Target, an alpha-amylase/alpha-mannosidase from Methanomethylovorans (possibly one domain of the protein): MESVCVCVDLHLPYHLKWYWSAEGYRRPEITTYFDQERVFTDFQRMAADIGRTNRVLERSIDNGAAYTLNLSGTFLDQCSWDPGVLDSFRDLADTGNVAFAASTYYHSLSALYPDLTDFKEQVWMHMEKISELFGIVPSTFVNPELLISGNIGGLLKKLGLKCMIAEGAKNLLREDVPNNVYSDDIPTLLRHIDLSEDVSRRFSDRSWDGSPLIADKFASWVEHIEGDVVTLYLDYGTIPWNESKAGGMFQFLTDLPLSLEEKGISMIKPEDAVKRFDKVKLNTLKTESAARYGMDGMLGNHAQHFYLKELEIIAQELKERAKALDNAHLKHIFGYLQQSDIFLDMNTANITGYERSVNNLSILSDFRRAVWEGSV

Starting design, a minibinder of 63 residues: MTRQEKKEEFIRHLFERYGLPEEELERVLEDARNRPDFVEFMDLMLDEAEEHPEVLEERRRRR

The site centred on a helical stretch of the target that presented Y354, E355, V358, L361, S362 and S365. Around it lay a loop running from W18 to E23, a helical patch bearing H302, A303 and F306, and a short loop from T348 to N350. In the starting design, binder helix 1 met target E355 and the tryptophans W18 and W20, while helix 2 followed the W20 loop. Helix 3 ran along the central stretch and the F306 patch, and helix 4 reached target N350, I351 and Y354. All structures and binding effects described here were inferred by computation, and none was measured.

The first candidate, H13Y, was expected to bind the target more tightly than the starting design. In helix 1, histidine had made a hydrogen bond to target E355, and tyrosine kept it. Elsewhere, the backbone of binder M45 gained a hydrogen bond to target Y354, and binder H52 and R62 reached target A349 and I351, respectively. The losses included the salt bridge from binder R17 to E355. The longer side chain may have let the binder settle differently, though the contacts at position 13 alone did not explain the gain. H13Y became the working design, the best sequence so far and the basis for further changes.

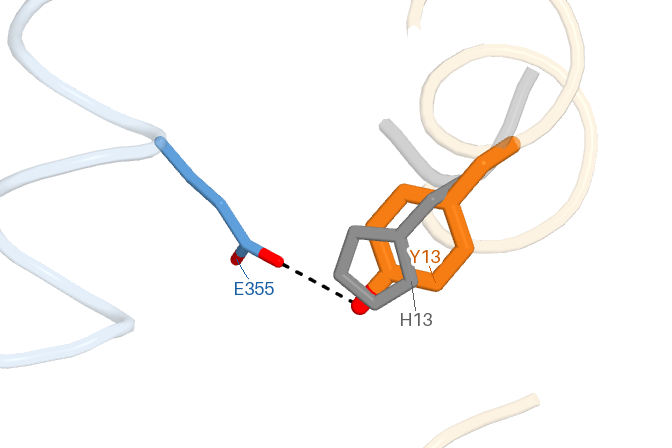
H13Y is shown beside target E355, with the old side chain in gray, the new one in orange and the target in blue. Only one of the repeated predictions is pictured each time, with dashes for its possible hydrogen bonds; the text goes by what most predictions agree on, which may be fewer bonds.

The M45I candidate was predicted to bind less tightly than the working design. From helix 3, methionine had rested against target Y354, S357, V358 and L361. Isoleucine kept the first three but lost L361 and the backbone hydrogen bond to Y354. A shorter side chain that branches near the backbone probably could not follow this surface as far as flexible methionine did. M45 stayed.

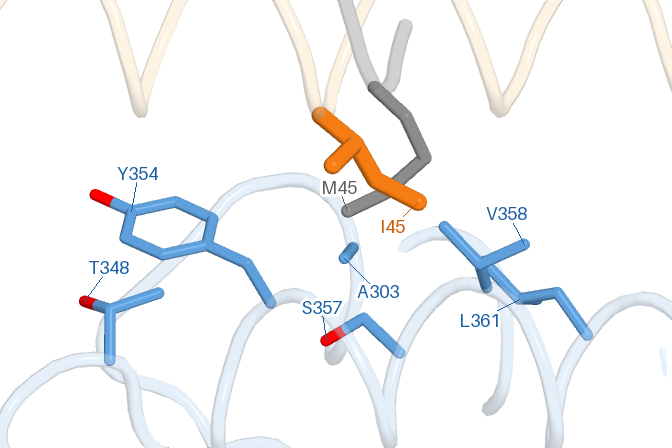
M45I is shown among target A303, T348, Y354, S357, V358 and L361.

F41L/H52Q left the design a far weaker binder in the prediction. Binder F41 in helix 3 had lain against target F306, L361 and S362, and H52 in the following loop had touched target A349. The candidate could not be placed reliably on the target, so its new contacts were unknown. Losing a ring that spanned two parts of the site was a plausible cause, but neither change was tested alone. Both were dropped.

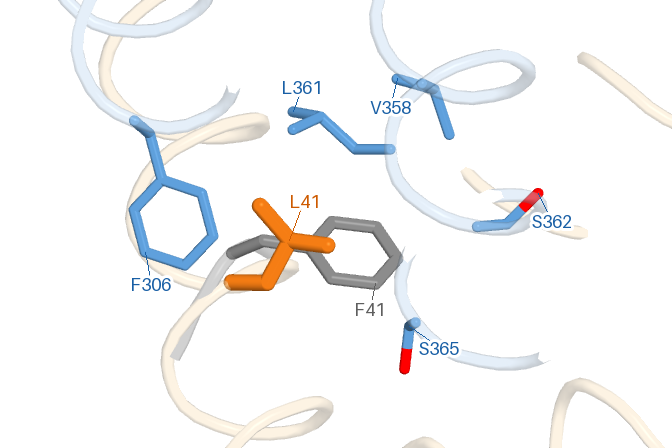
F41L, laid onto the earlier design's pose, is shown with target F306, V358, L361, S362 and S365.

Modelled in complex with the target, R17K/V28A appeared to be a stronger binder than the working design. Binder R17 in helix 1 had by then no stable contact, whereas lysine lay against target E355 and restored a salt bridge to it. In helix 2, alanine kept the contact that valine had made with target W20. Binder F10 and Y13 also closed onto E355, while D31 and R35 lost contacts with target R369. Either the charge pairing or the extra room beside the tryptophan could have helped, and the two could not be separated. Both changes joined H13Y in the working design.

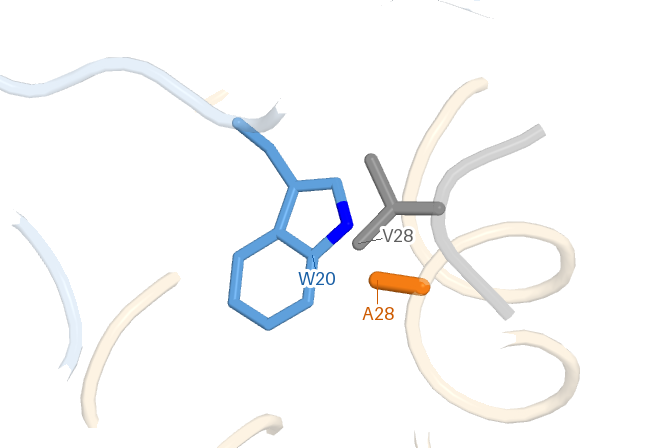
V28A is shown next to target W20.

With L14I, the binder was expected to hold the target less tightly than the working design did. Leucine in helix 1 had touched target E355, and isoleucine touched both E355 and V358. However, binder Y13 lost its hydrogen bond to E355, K17 no longer lay against that residue, and I11 came away from target W20. The altered branching may have disturbed these neighbours by more than the new contact was worth. L14 was kept.

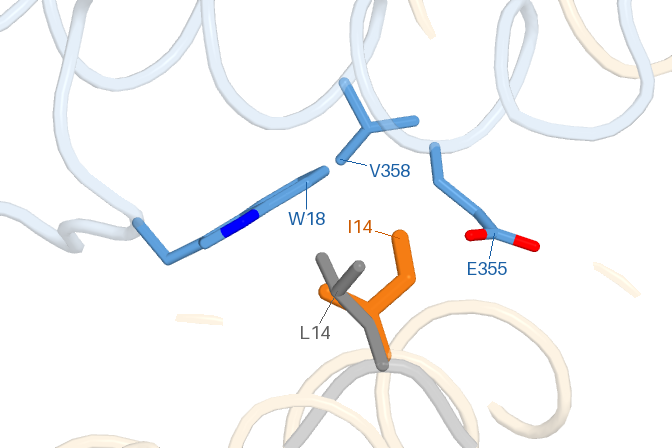
L14I is shown with target W18, E355 and V358.

R27V was computed to bind less tightly than the working design. The arginine in helix 2 had made a hydrogen bond to the backbone of target S21 and extended along A22 and E23. Valine, short and without a side-chain hydrogen bond donor, touched only E23. A looser hold on this loop was the likely cost, and the change was set aside.

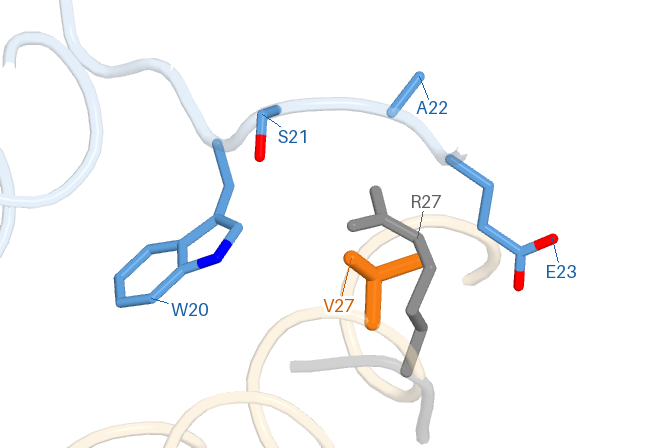
R27V is shown beside target W20, S21, A22 and E23.

V55W made the design a much weaker predicted binder. Valine in helix 4 had contacted target N350 and Y354, and tryptophan added T348 and I351. At the same time, binder E48 stopped resting against T348 and lost the hydrogen bond from its backbone to Y354. The bulky indole may have crowded a corner that E48 already served, so touching more of the target brought no benefit. V55 remained.

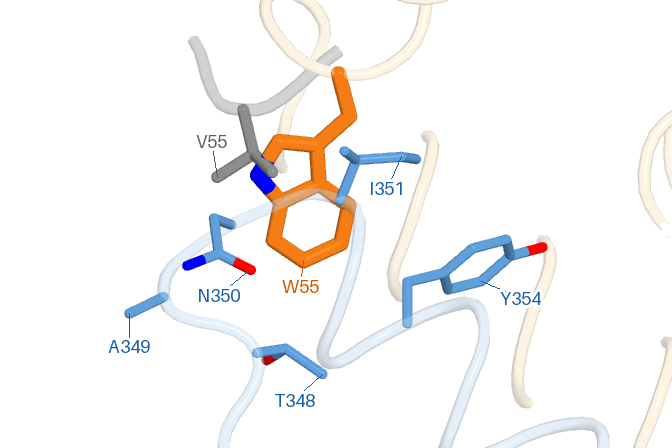
V55W is shown with target T348, A349, N350, I351 and Y354.

In the modelled complex, L20K/E40D seemed a weaker binder than the working design. Binder L20, in the loop after helix 1, had leaned on target W18 and Y19, and E40 in helix 3 had touched target F306. Neither replacement held a lasting contact, and binder F41 also lost F306. Lysine probably suited the aromatic patch less well than leucine, and aspartate may have been too short to reach, but their shares of the loss were unresolved. Neither was carried forward.

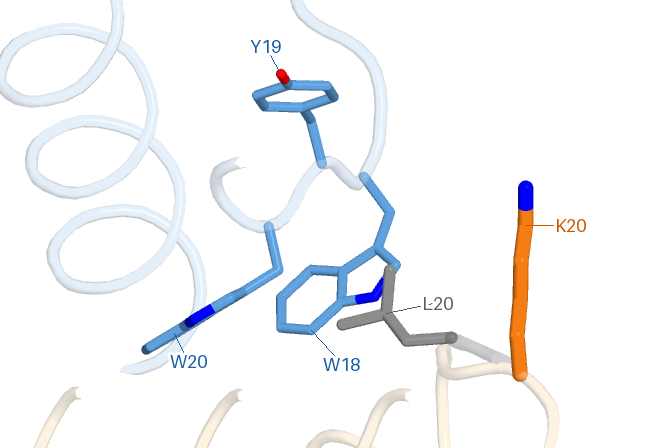
L20K is shown near target W18, Y19 and W20.

The L44F candidate was expected to bind far less tightly than the working design. Leucine and phenylalanine at this helix 3 position both contacted target H302 and F306. Nearby, binder F41 gained target A303 and S357 and lost S362. The larger ring might have shifted the seating of the helix, but the contacts did not clearly account for so large a drop. L44 was retained.

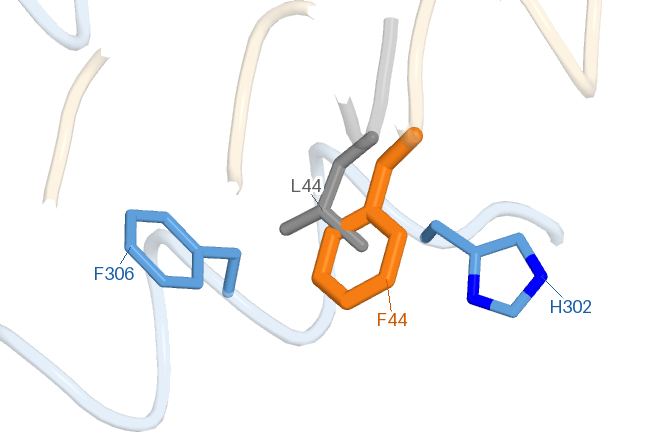
L44F is shown against target H302 and F306.

For F15L, the prediction was much weaker binding than that of the working design. Phenylalanine in helix 1 had sat against target W20, and with leucine no dependable model of the complex emerged. This suggested that the tryptophan needed the reach or flat face of the ring, which a smaller hydrophobic side chain could not supply. F15 stayed.

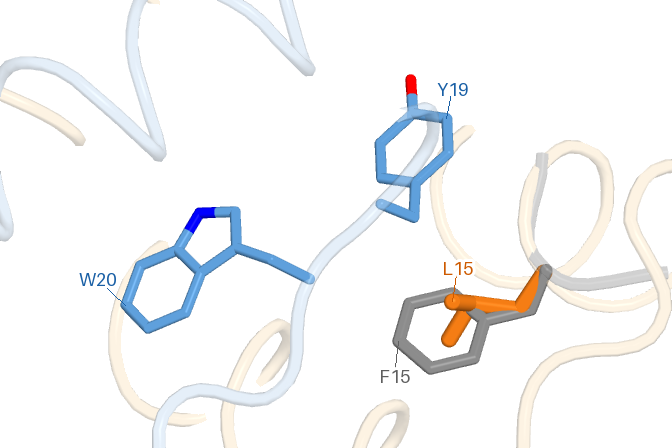
F15L is shown with target Y19 and W20.

E48Y left the design a far poorer binder by computation. From helix 3, glutamate had made hydrogen bonds to target T348 and the backbone of H302, while its own backbone bonded to Y354. It had also nestled against those residues and N301. The tyrosine candidate had no trustworthy placement. A large, neutral ring probably could not replace a carboxylate in this polar niche, and the change was discarded.

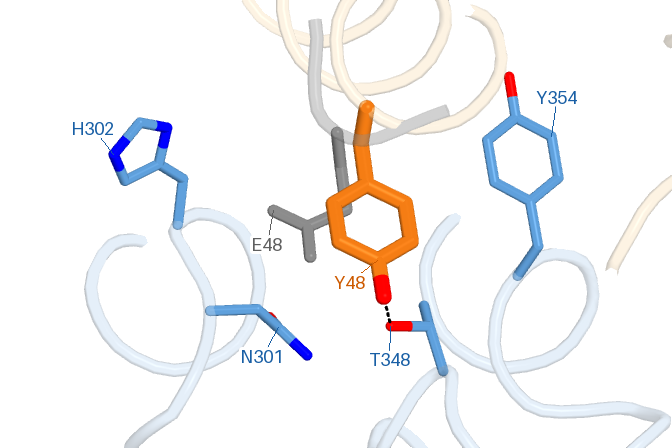
E48Y is shown among target N301, H302, T348 and Y354.

Modelled with the target, D31Y looked a much weaker binder than the working design. Aspartate in helix 2 had made a hydrogen bond to target W20, whereas tyrosine bonded to target D366 instead. Binder F38 lost its contact with target S21, and binder D37 came close to the like charge of target E310. The new bond apparently did not offset the loosened loop and the possible repulsion. D31 was kept.

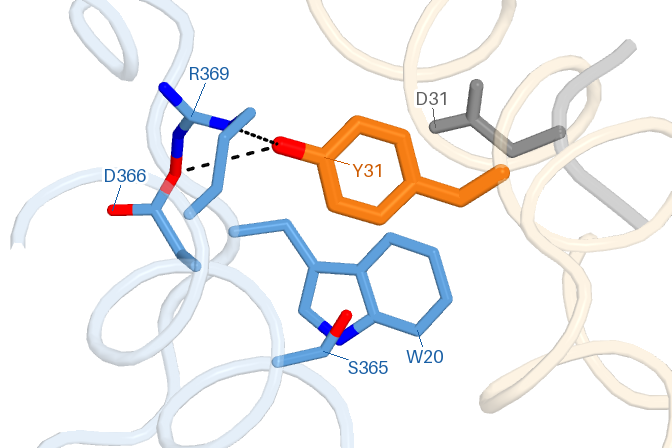
D31Y is shown with target W20, S365, D366 and R369.

E48L/A49G was expected to bind far less tightly than the working design. No reliable complex was obtained. Leucine could not make the side-chain hydrogen bonds that E48 had formed with target H302 and T348. Glycine removed the methyl group that had touched target Y354, and it also tends to destabilize helices. The result agreed with E48Y in pointing to a need for glutamate, although A49G could have contributed. Neither change was adopted.

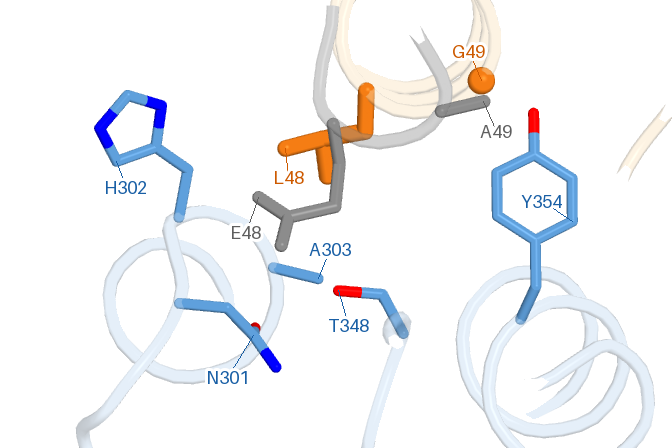
E48L/A49G is shown with target N301, H302, A303, T348 and Y354.

The F38Y candidate was predicted to bind far more tightly than the working design. Phenylalanine in helix 3 had touched target W20, S21, S362 and S365. Tyrosine stayed against all but S21 and added hydrogen bonds to the backbones of W20, S362 and D366. Binder R27 and D31 also gained hydrogen bonds to target S21, and F41 reached W20, though a few contacts were lost, including the bond from binder D37 to target S365. The added hydroxyl probably linked the target's loop and central helix while leaving the ring well seated. F38Y was kept.

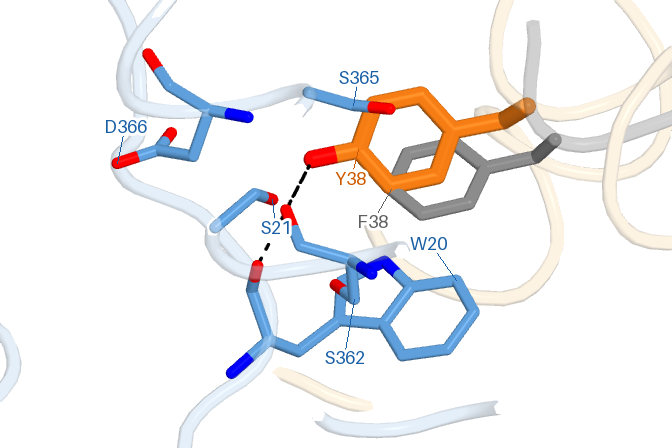
F38Y is shown with target W20, S21, S362, S365 and D366.

The best design overall was H13Y/R17K/V28A/F38Y. It was predicted to bind far more tightly than the starting design, and its interface was modelled with confidence.

Final design: MTRQEKKEEFIRYLFEKYGLPEEELERALEDARNRPDYVEFMDLMLDEAEEHPEVLEERRRRR

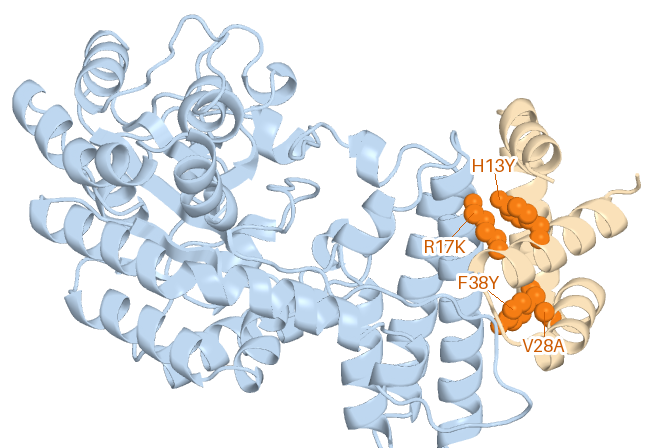
The whole final complex is shown with the target in pale blue, the binder in pale orange and the side chains of H13Y/R17K/V28A/F38Y as orange spheres.

Taken together, the predictions favored a binder that held the target's W20 loop and central helix at once. The clearest gain came from tyrosine at binder position 38, which combined an aromatic ring with hydrogen bonds to the target backbone. Along the loop, they preferred aromatic F15, the long donor R27 and the small acceptor D31. Around target E355 they preferred Y13 and L14, and K17 was favored as a pair with A28. Helix 3 did best with leucine at 44, flexible methionine at 45 and hydrogen-bonding glutamate at 48, while support for L20, E40, F41, A49 and H52 came only from paired changes. The predictions argued against large aromatics at binder positions 31, 44, 48 and 55, branching near the backbone at 14, 27 and 45, and giving up the ring at 15.